# A nanobody against archaeal ribonuclease P

The target is a protein component of archaeal ribonuclease P, the enzyme that trims the leader from precursor tRNAs.

Target sequence: MPRSRSKKNRRKQRAHAHSAHLSSLLLDSSMPMAVRHNAARHLRKVSMRHRISLISSINHAICRNCQSALIPGKSSRVRIRSGIRCTTCLNCGHVRRFGSQSKSGGGYDF

The site is built from a helix running through K12 to L27, a second helix carrying V46 and S47, the stretch from I52 to I58, and the C-terminal residues Y108, D109 and F110. The binder is a 125-residue nanobody whose three CDR loops all reach the target.

Starting binder: QVQLQESGGGLVQPGGSLRLSCAASGFTVSDYLMGWFRQAPGKEREFVAASYSRGGSTNYADSVKGRFTISTDNAKNTVYLQMNSLNSGDTAVYYCAAGGVLFGGGARPEQYVYWGQGTQVTVSS

Predicted structure:
Amino acid sequence: MPRSRSKKNRRKQRAHAHSAHLSSLLLDSSMPMAVRHNAARHLRKVSMRHRISLISSINHAICRNCQSALIPGKSSRVRIRSGIRCTTCLNCGHVRRFGSQSKSGGGYDF
Amino acid sequence: QVQLQESGGGLVQPGGSLRLSCAASGFTVSDYLMGWFRQAPGKEREFVAASYSRGGSTNYADSVKGRFTISTDNAKNTVYLQMNSLNSGDTAVYYCAAGGVLFGGGARPEQYVYWGQGTQVTVSS
Repeated sequence: MPRSRSKKNRRKQRAHAHSAHLSSLLLDSSMPMAVRHNAARHLRKVSMRHRISLISSINHAICRNCQSALIPGKSSRVRIRSGIRCTTCLNCGHVRRFGSQSKSGGGYDF
Repeated sequence: QVQLQESGGGLVQPGGSLRLSCAASGFTVSDYLMGWFRQAPGKEREFVAASYSRGGSTNYADSVKGRFTISTDNAKNTVYLQMNSLNSGDTAVYYCAAGGVLFGGGARPEQYVYWGQGTQVTVSS
């Protein structure tokens, strides 16, 4: 099954392949946290390099300030305050809020 | 090594139903964008459905919306495509694919890294 190819398609294909590999490291609980943190940082770099957003589940697992992996109970703390989920990065202290008051960044599926 | 193995294709009458399966090995389907594409003879490959199972999000081509359902069974590491109310326009080779975590809705083939061999679905009276 051949795919249509151009320079732009090959570059985007490699970005998607790289994002798949990095996400597998980020989400693998058997990996050392240093590996998971590095995967998070690289995922953000890939997203920025290609100007394509990460899907919400991965985006929410990366600290906006220091780009560390946000793993509840290991590198992040999750609390509910007034109906809003607050995730604190334990590496830098940055707090991100999710809920009815969070800004919806995505108009995309996923 | 990553493999996608499709099954469940066949001959079916108009109005009938089929369920396609895509068994995955070498990765966990719940962590990835999973998609179905199809290609009829003489036509370009077209998007059918996509799922990113961690978020539970799905996307469907307009031509199959309401008739087809993509789903996953994480215990079996398998993605399904339930196809109902089939018509002759659904005749094609159906391909399963796995991709990454960058946005795009799942409709573009370049979002996908691994592809299955395809399974033939034929709708004829």

Residues are numbered sequentially along each chain, without an antibody numbering scheme. All structures and binding outcomes here are computed rather than measured. Each trial is compared with the parent sequence, meaning the best design up to that point.

## Trial 1: D31→N

Binder D31, in CDR1, rests against target L27. With D31→N, the modelled interaction gets much stronger, and the mutation is carried forward.

Asparagine keeps the L27 contact, while binder S57 loses touch with target F110. A neutral amide may be easier to place beside a leucine than a carboxylate, although the contacts alone do not explain so large a gain.

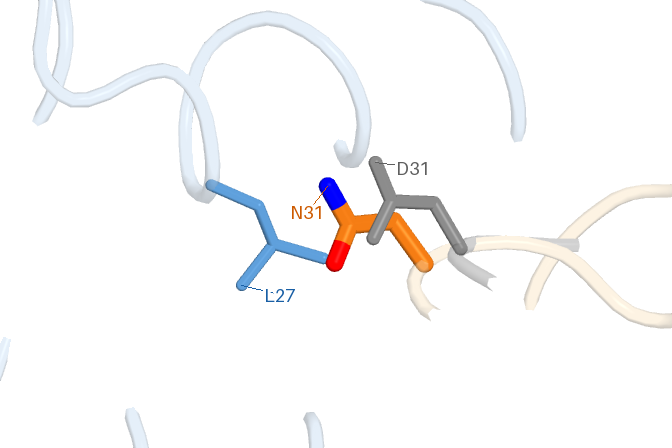
D31→N beside target L27, with the old side chain in gray, the new one in orange and the target in blue. Here and below, any dashes link polar atoms that lie close in one sampled model; the text follows the consensus of the predictions, so the two can differ.

## Trial 2: G100→L

G100, in the binder's CDR3, only grazes target H16, S19 and A20. The G100→L variant is predicted to bind far more weakly, so glycine stays.

No reliable pose emerges. The backbone probably runs too close to the helix here to admit a leucine, or needs a conformation that favors glycine.

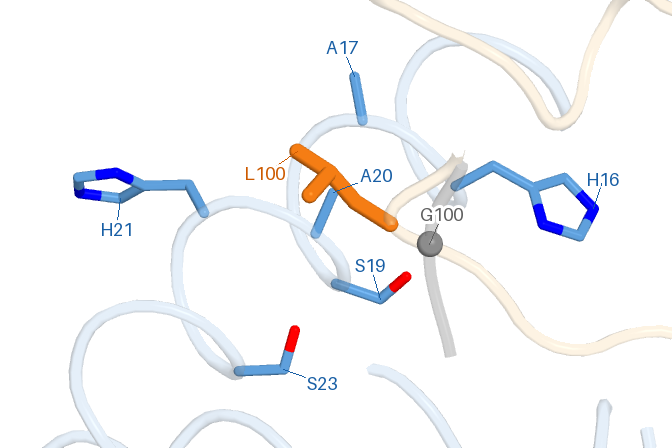
G100→L laid onto the parent's pose, near target H16, S19 and A20.

## Trial 3: V113→F

Further along CDR3, V113 sits on target A17 and A20. V113→F makes a much poorer predicted binder and is dropped.

The phenylalanine lies against target H21, and the nanobody shifts. Binder V101 trades its hydrogen bond to target S19 for one to S23, and binder N31 leaves target L27. Fresh contacts elsewhere do not compensate, suggesting that the ring displaces CDR3 from a better seat on the helix.

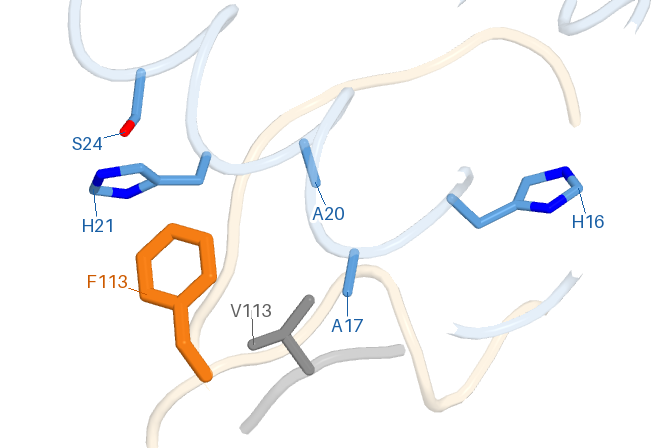
V113→F with target A17, A20 and H21.

## Trial 4: N31→Y, Y52→W and G99→P

Binder N31 touches target L27, Y52 in CDR2 lies on target I55 and F110, and G99 in CDR3 just brushes target A20. Together, N31→Y, Y52→W and G99→P rank far worse, and none is kept.

The complex has no dependable pose. Larger rings could crowd the interface and proline could distort CDR3, but the trial cannot separate these effects.

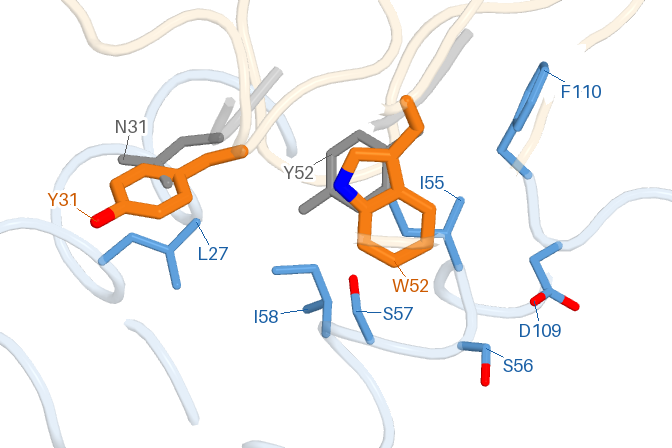
N31→Y and Y52→W laid onto the parent's pose, near target L27, I55 and F110.

## Trial 5: Y32→S

In the parent sequence, CDR1 residue Y32 leans on target S24. Y32→S reduces predicted binding, and tyrosine is retained.

The nanobody adopts a different pose, with the serine only skimming target L27, I55 and S57. The ring may help set how CDR1 meets the helix.

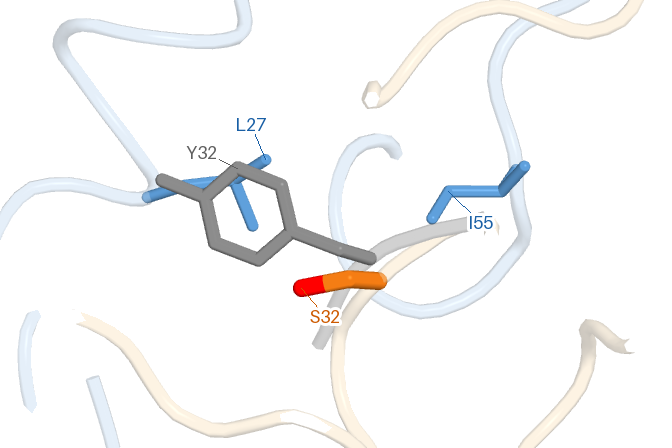
Y32→S near target L27 and I55, with the parent laid onto the variant's pose.

## Trial 6: N59→V

Binder N59, in CDR2, contacts target Y108 and F110. The modelled interaction gets weaker with N59→V, leaving the parent sequence in place.

Valine keeps F110 but loses Y108, although binder S57 regains its contact with target F110. The longer, polar asparagine seems better suited to the target's tail, which presents backbone groups as well as rings.

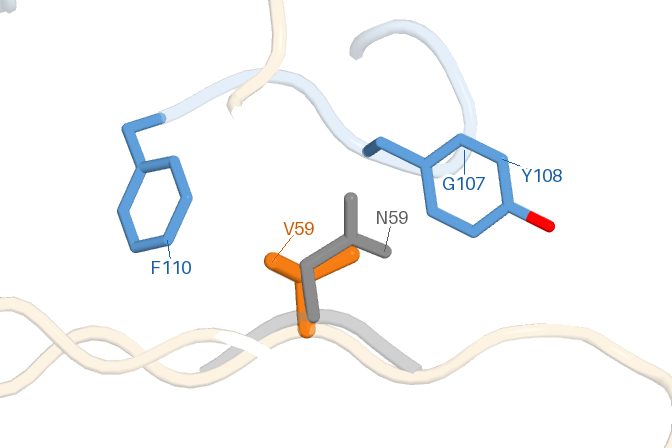
N59→V near target Y108 and F110, with the parent laid onto the variant's pose.

## Trial 7: V101→P

CDR3 residue V101 nestles among target S19, S23, I55 and I58, while its backbone hydrogen-bonds to S19 and to the backbone of I55. Predicted binding falls sharply with V101→P, which is discarded.

No convincing pose is found. Proline has no amide hydrogen to donate and restricts the backbone, so it probably disrupts both the hydrogen bonding and the fit.

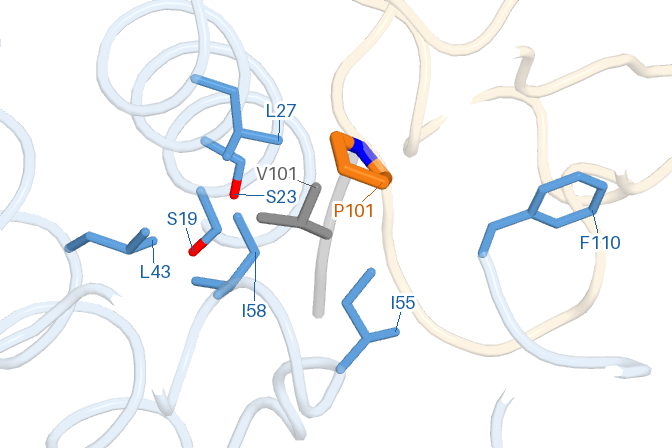
V101→P among target S19, S23, I55 and I58.

## Trial 8: F103→S

F103, also in CDR3, pairs backbone to backbone with target S53, and packs against S53, Y108, D109 and F110. The F103→S variant is predicted to bind more tightly and becomes the parent sequence.

Serine preserves the pairing, adds a side-chain hydrogen bond to the S53 backbone, and touches target I55 and F110. Binder S57 also reaches target F110 again. The backbone pairing appears to matter more than the ring, whose removal may let the target's tail settle differently.

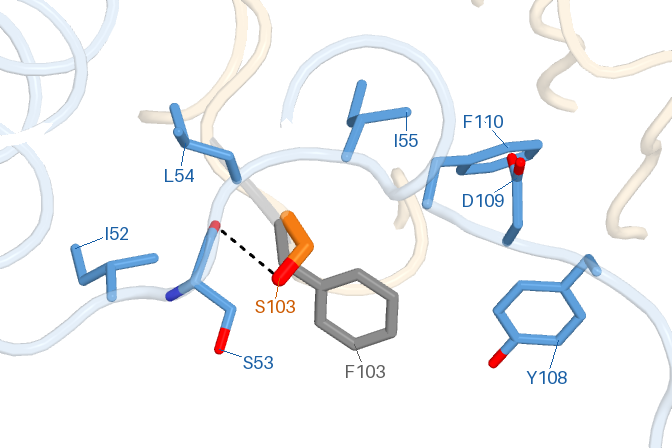
F103→S with target S53, I55, Y108 and F110.

## Trial 9: R54→K, G106→N and Q111→D

Binder R54 in CDR2 lies against target L27. In CDR3, G106 scarcely meets target F110, and Q111 rests on target H16. Combining R54→K, G106→N and Q111→D improves predicted binding, and all three are carried forward.

N106 now packs against target F110, whereas K54 and D111 make only glancing contact. Binder Y52 gains a hydrogen bond to target S23 and a contact with L27, and framework F47 meets target Y108. In exchange, binder N31 leaves target L27, binder G105 loses a backbone hydrogen bond with target F110, and the side-chain bond from binder S103 disappears. The benefit may come from this wider rearrangement, and no single mutation can be credited.

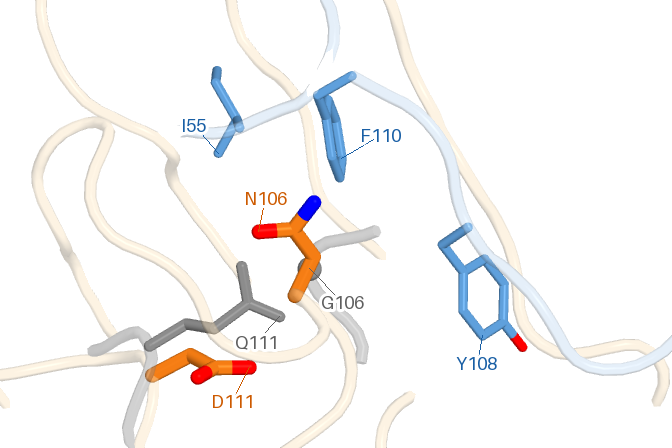
G106→N and Q111→D, with target I55, Y108 and F110 drawn and the parent laid onto the variant's pose.

## Trial 10: Y52→R

Binder Y52 now hydrogen-bonds to target S23 and lies across L27 and I55. Y52→R ranks far worse and is not adopted.

The variant lacks a reliable pose. Arginine can form hydrogen bonds, but it probably replaces the ring poorly, bringing a charge onto a hydrophobic patch.

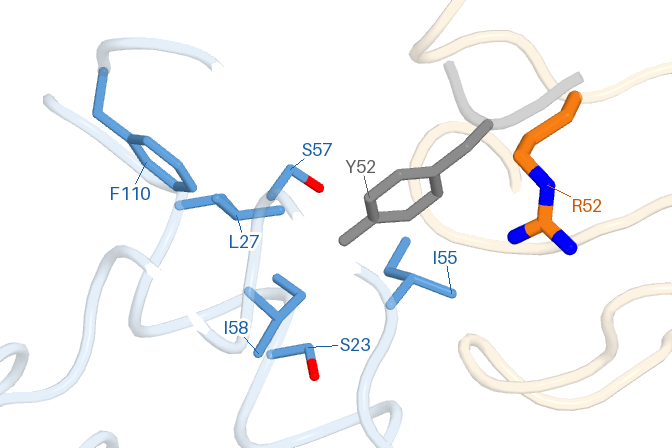
Y52→R with target S23, L27 and I55.

## Trial 11: S57→R

The binder's S57, in CDR2, touches target F110. Predicted binding is essentially unchanged by S57→R, and the parent sequence stands.

Arginine keeps the same contact and forms no salt bridge with nearby target D109. The position seems to have room for a long side chain without rewarding it.

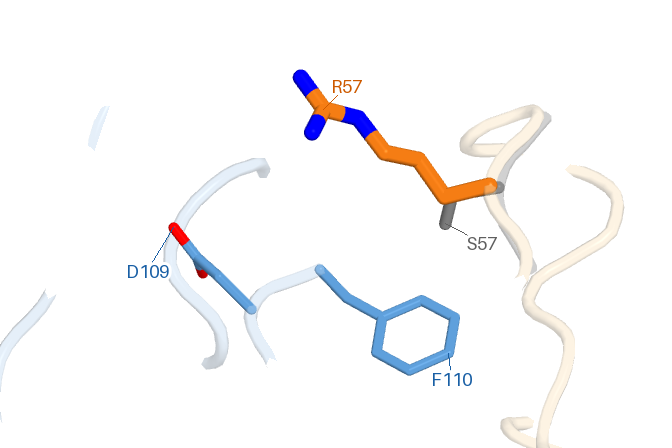
S57→R beside target D109 and F110.

## Trial 12: L33→M

L33, in the binder's CDR1, bridges target I55 and F110. L33→M ranks about the same, so leucine remains.

Methionine holds F110 but not I55, and binder N59 also loses its contact with target F110. A hydrophobic side chain of similar size apparently does well enough.

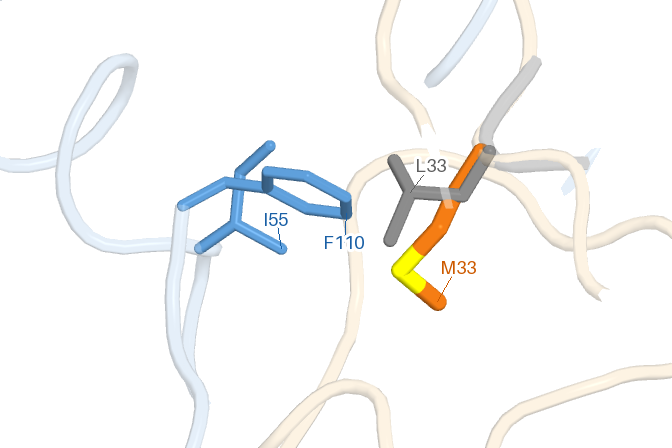
L33→M with target I55 and F110.

## Trial 13: Y52→D

Y52→D replaces the CDR2 tyrosine that contacts target S23, L27 and I55. The result is a far poorer predicted binder, and tyrosine stays.

Again there is no trustworthy pose. Since opposite charges both fare badly, the likely problem is losing the ring and placing any charge against L27 and I55.

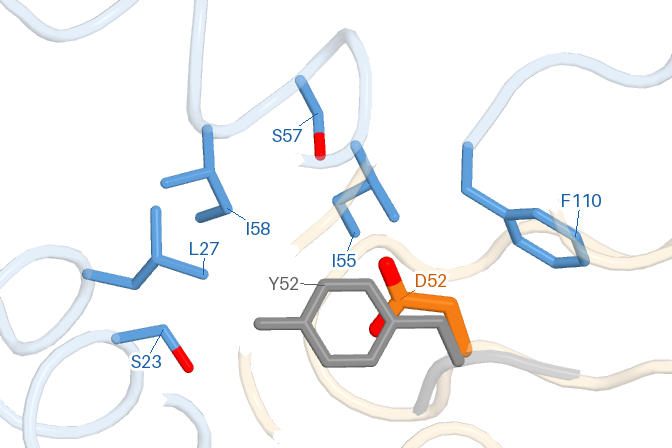
Y52→D laid onto the parent's pose, near target S23, L27 and I55.

## Trial 14: S51→R, Y52→S and G100→F

Binder S51 in CDR2 lightly touches target F110, Y52 spans target S23, L27 and I55, and the backbone of G100 now hydrogen-bonds to target H16. With S51→R, Y52→S and G100→F, the modelled interaction gets much weaker, and the set is dropped.

The pose changes, and neither R51 nor S52 keeps a steady contact. F100 lies among target A20, S23, S24, L27, I55 and I58 and pairs with the I55 backbone, taking over much of binder V101's role. CDR3 may have slipped out of register, though the loss cannot be assigned to one mutation.

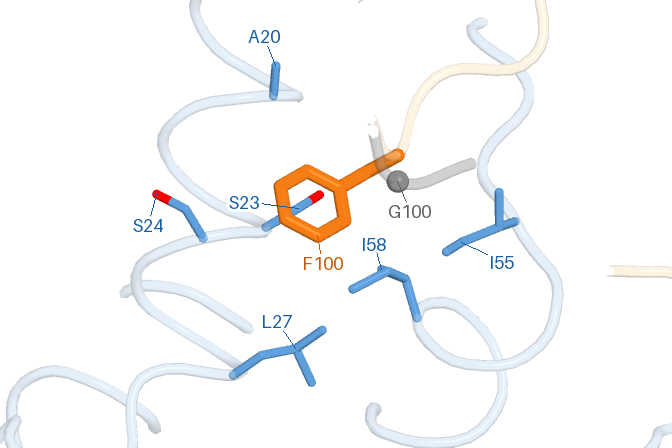
G100→F among target A20, S23, L27, I55 and I58, with the parent laid onto the variant's pose.

## Trial 15: Y52→G, G100→N and L102→F

Binder Y52 covers target L27 and I55, G100 bonds to target H16, and CDR3 residue L102 fills a pocket lined by target A15, H16, S19, V46, S47 and I52. The variant with Y52→G, G100→N and L102→F is predicted to bind far more weakly and is set aside.

It yields no credible pose. The earlier single mutations suggest that changing position 52 or 100 could suffice, so this says little about phenylalanine at 102.

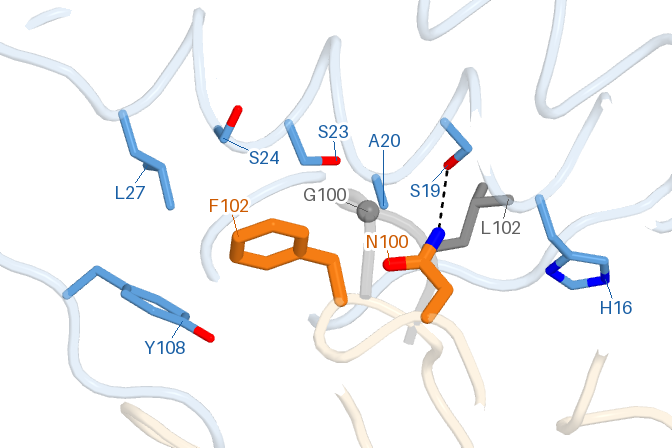
G100→N and L102→F with target H16, S19, A20 and S23.

## Trial 16: L33→G

L33→G removes the CDR1 side chain that sits on target I55 and F110. Predicted binding is greatly reduced, and the parent sequence is kept.

No pose is predicted with any certainty. Given that methionine is tolerated, the position probably needs hydrophobic bulk, and glycine may also loosen the loop.

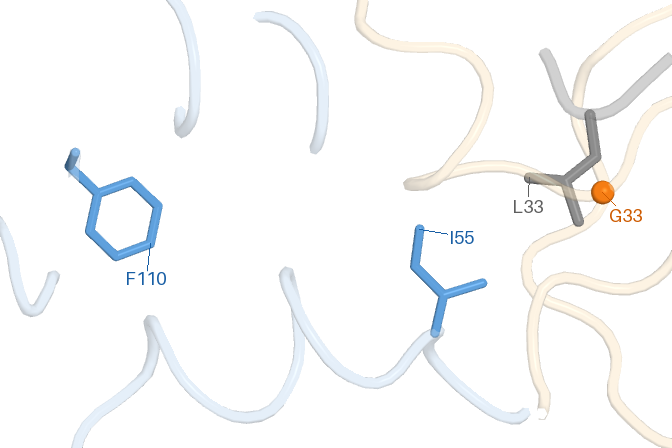
L33→G with target I55 and F110.

## What this target wants from a binder

The best design is the one from trial 9, carrying D31→N, R54→K, F103→S, G106→N and Q111→D. It ranks far better than the start, and its interface is predicted with confidence.

Final binder: QVQLQESGGGLVQPGGSLRLSCAASGFTVSNYLMGWFRQAPGKEREFVAASYSKGGSTNYADSVKGRFTISTDNAKNTVYLQMNSLNSGDTAVYYCAAGGVLSGGNARPEDYVYWGQGTQVTVSS

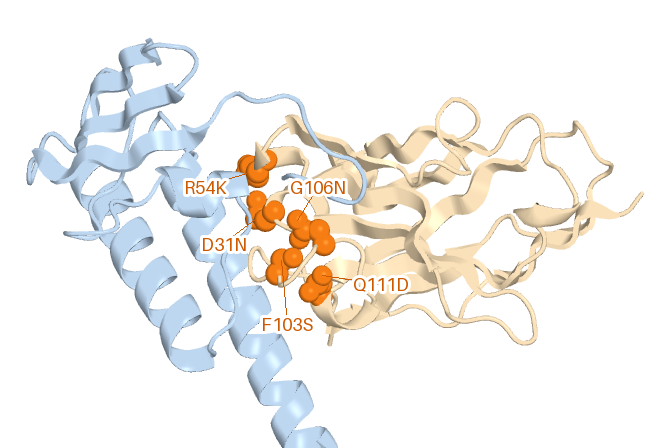
The final complex, with the target in pale blue, the binder in pale orange and the mutated side chains as orange spheres.

The predictions favor a CDR3 that fits closely between the target's first helix and its S53–I55 stretch. On the binder, that means glycine at 100 against target H16, and valine at 101 with its backbone free to bond to target S19 and I55. L102 fills the neighboring pocket, though it is never varied alone. Serine is preferred to phenylalanine at 103, where the backbone pairs with target S53, and valine to phenylalanine at 113.

Around this core, the models favor binder Y52 across target S23, L27 and I55, and leucine or methionine at binder position 33 against target F110. Elsewhere on the binder, they prefer asparagine to aspartate at 31, tyrosine to serine at 32, and asparagine to valine at 59, while 57 accepts serine or arginine. K54, N106 and D111 are supported only as a group.

The binder changes to avoid, by these predictions, are added bulk at 100 or 113, proline at 101, a charge at 52 and loss of the side chain at 33.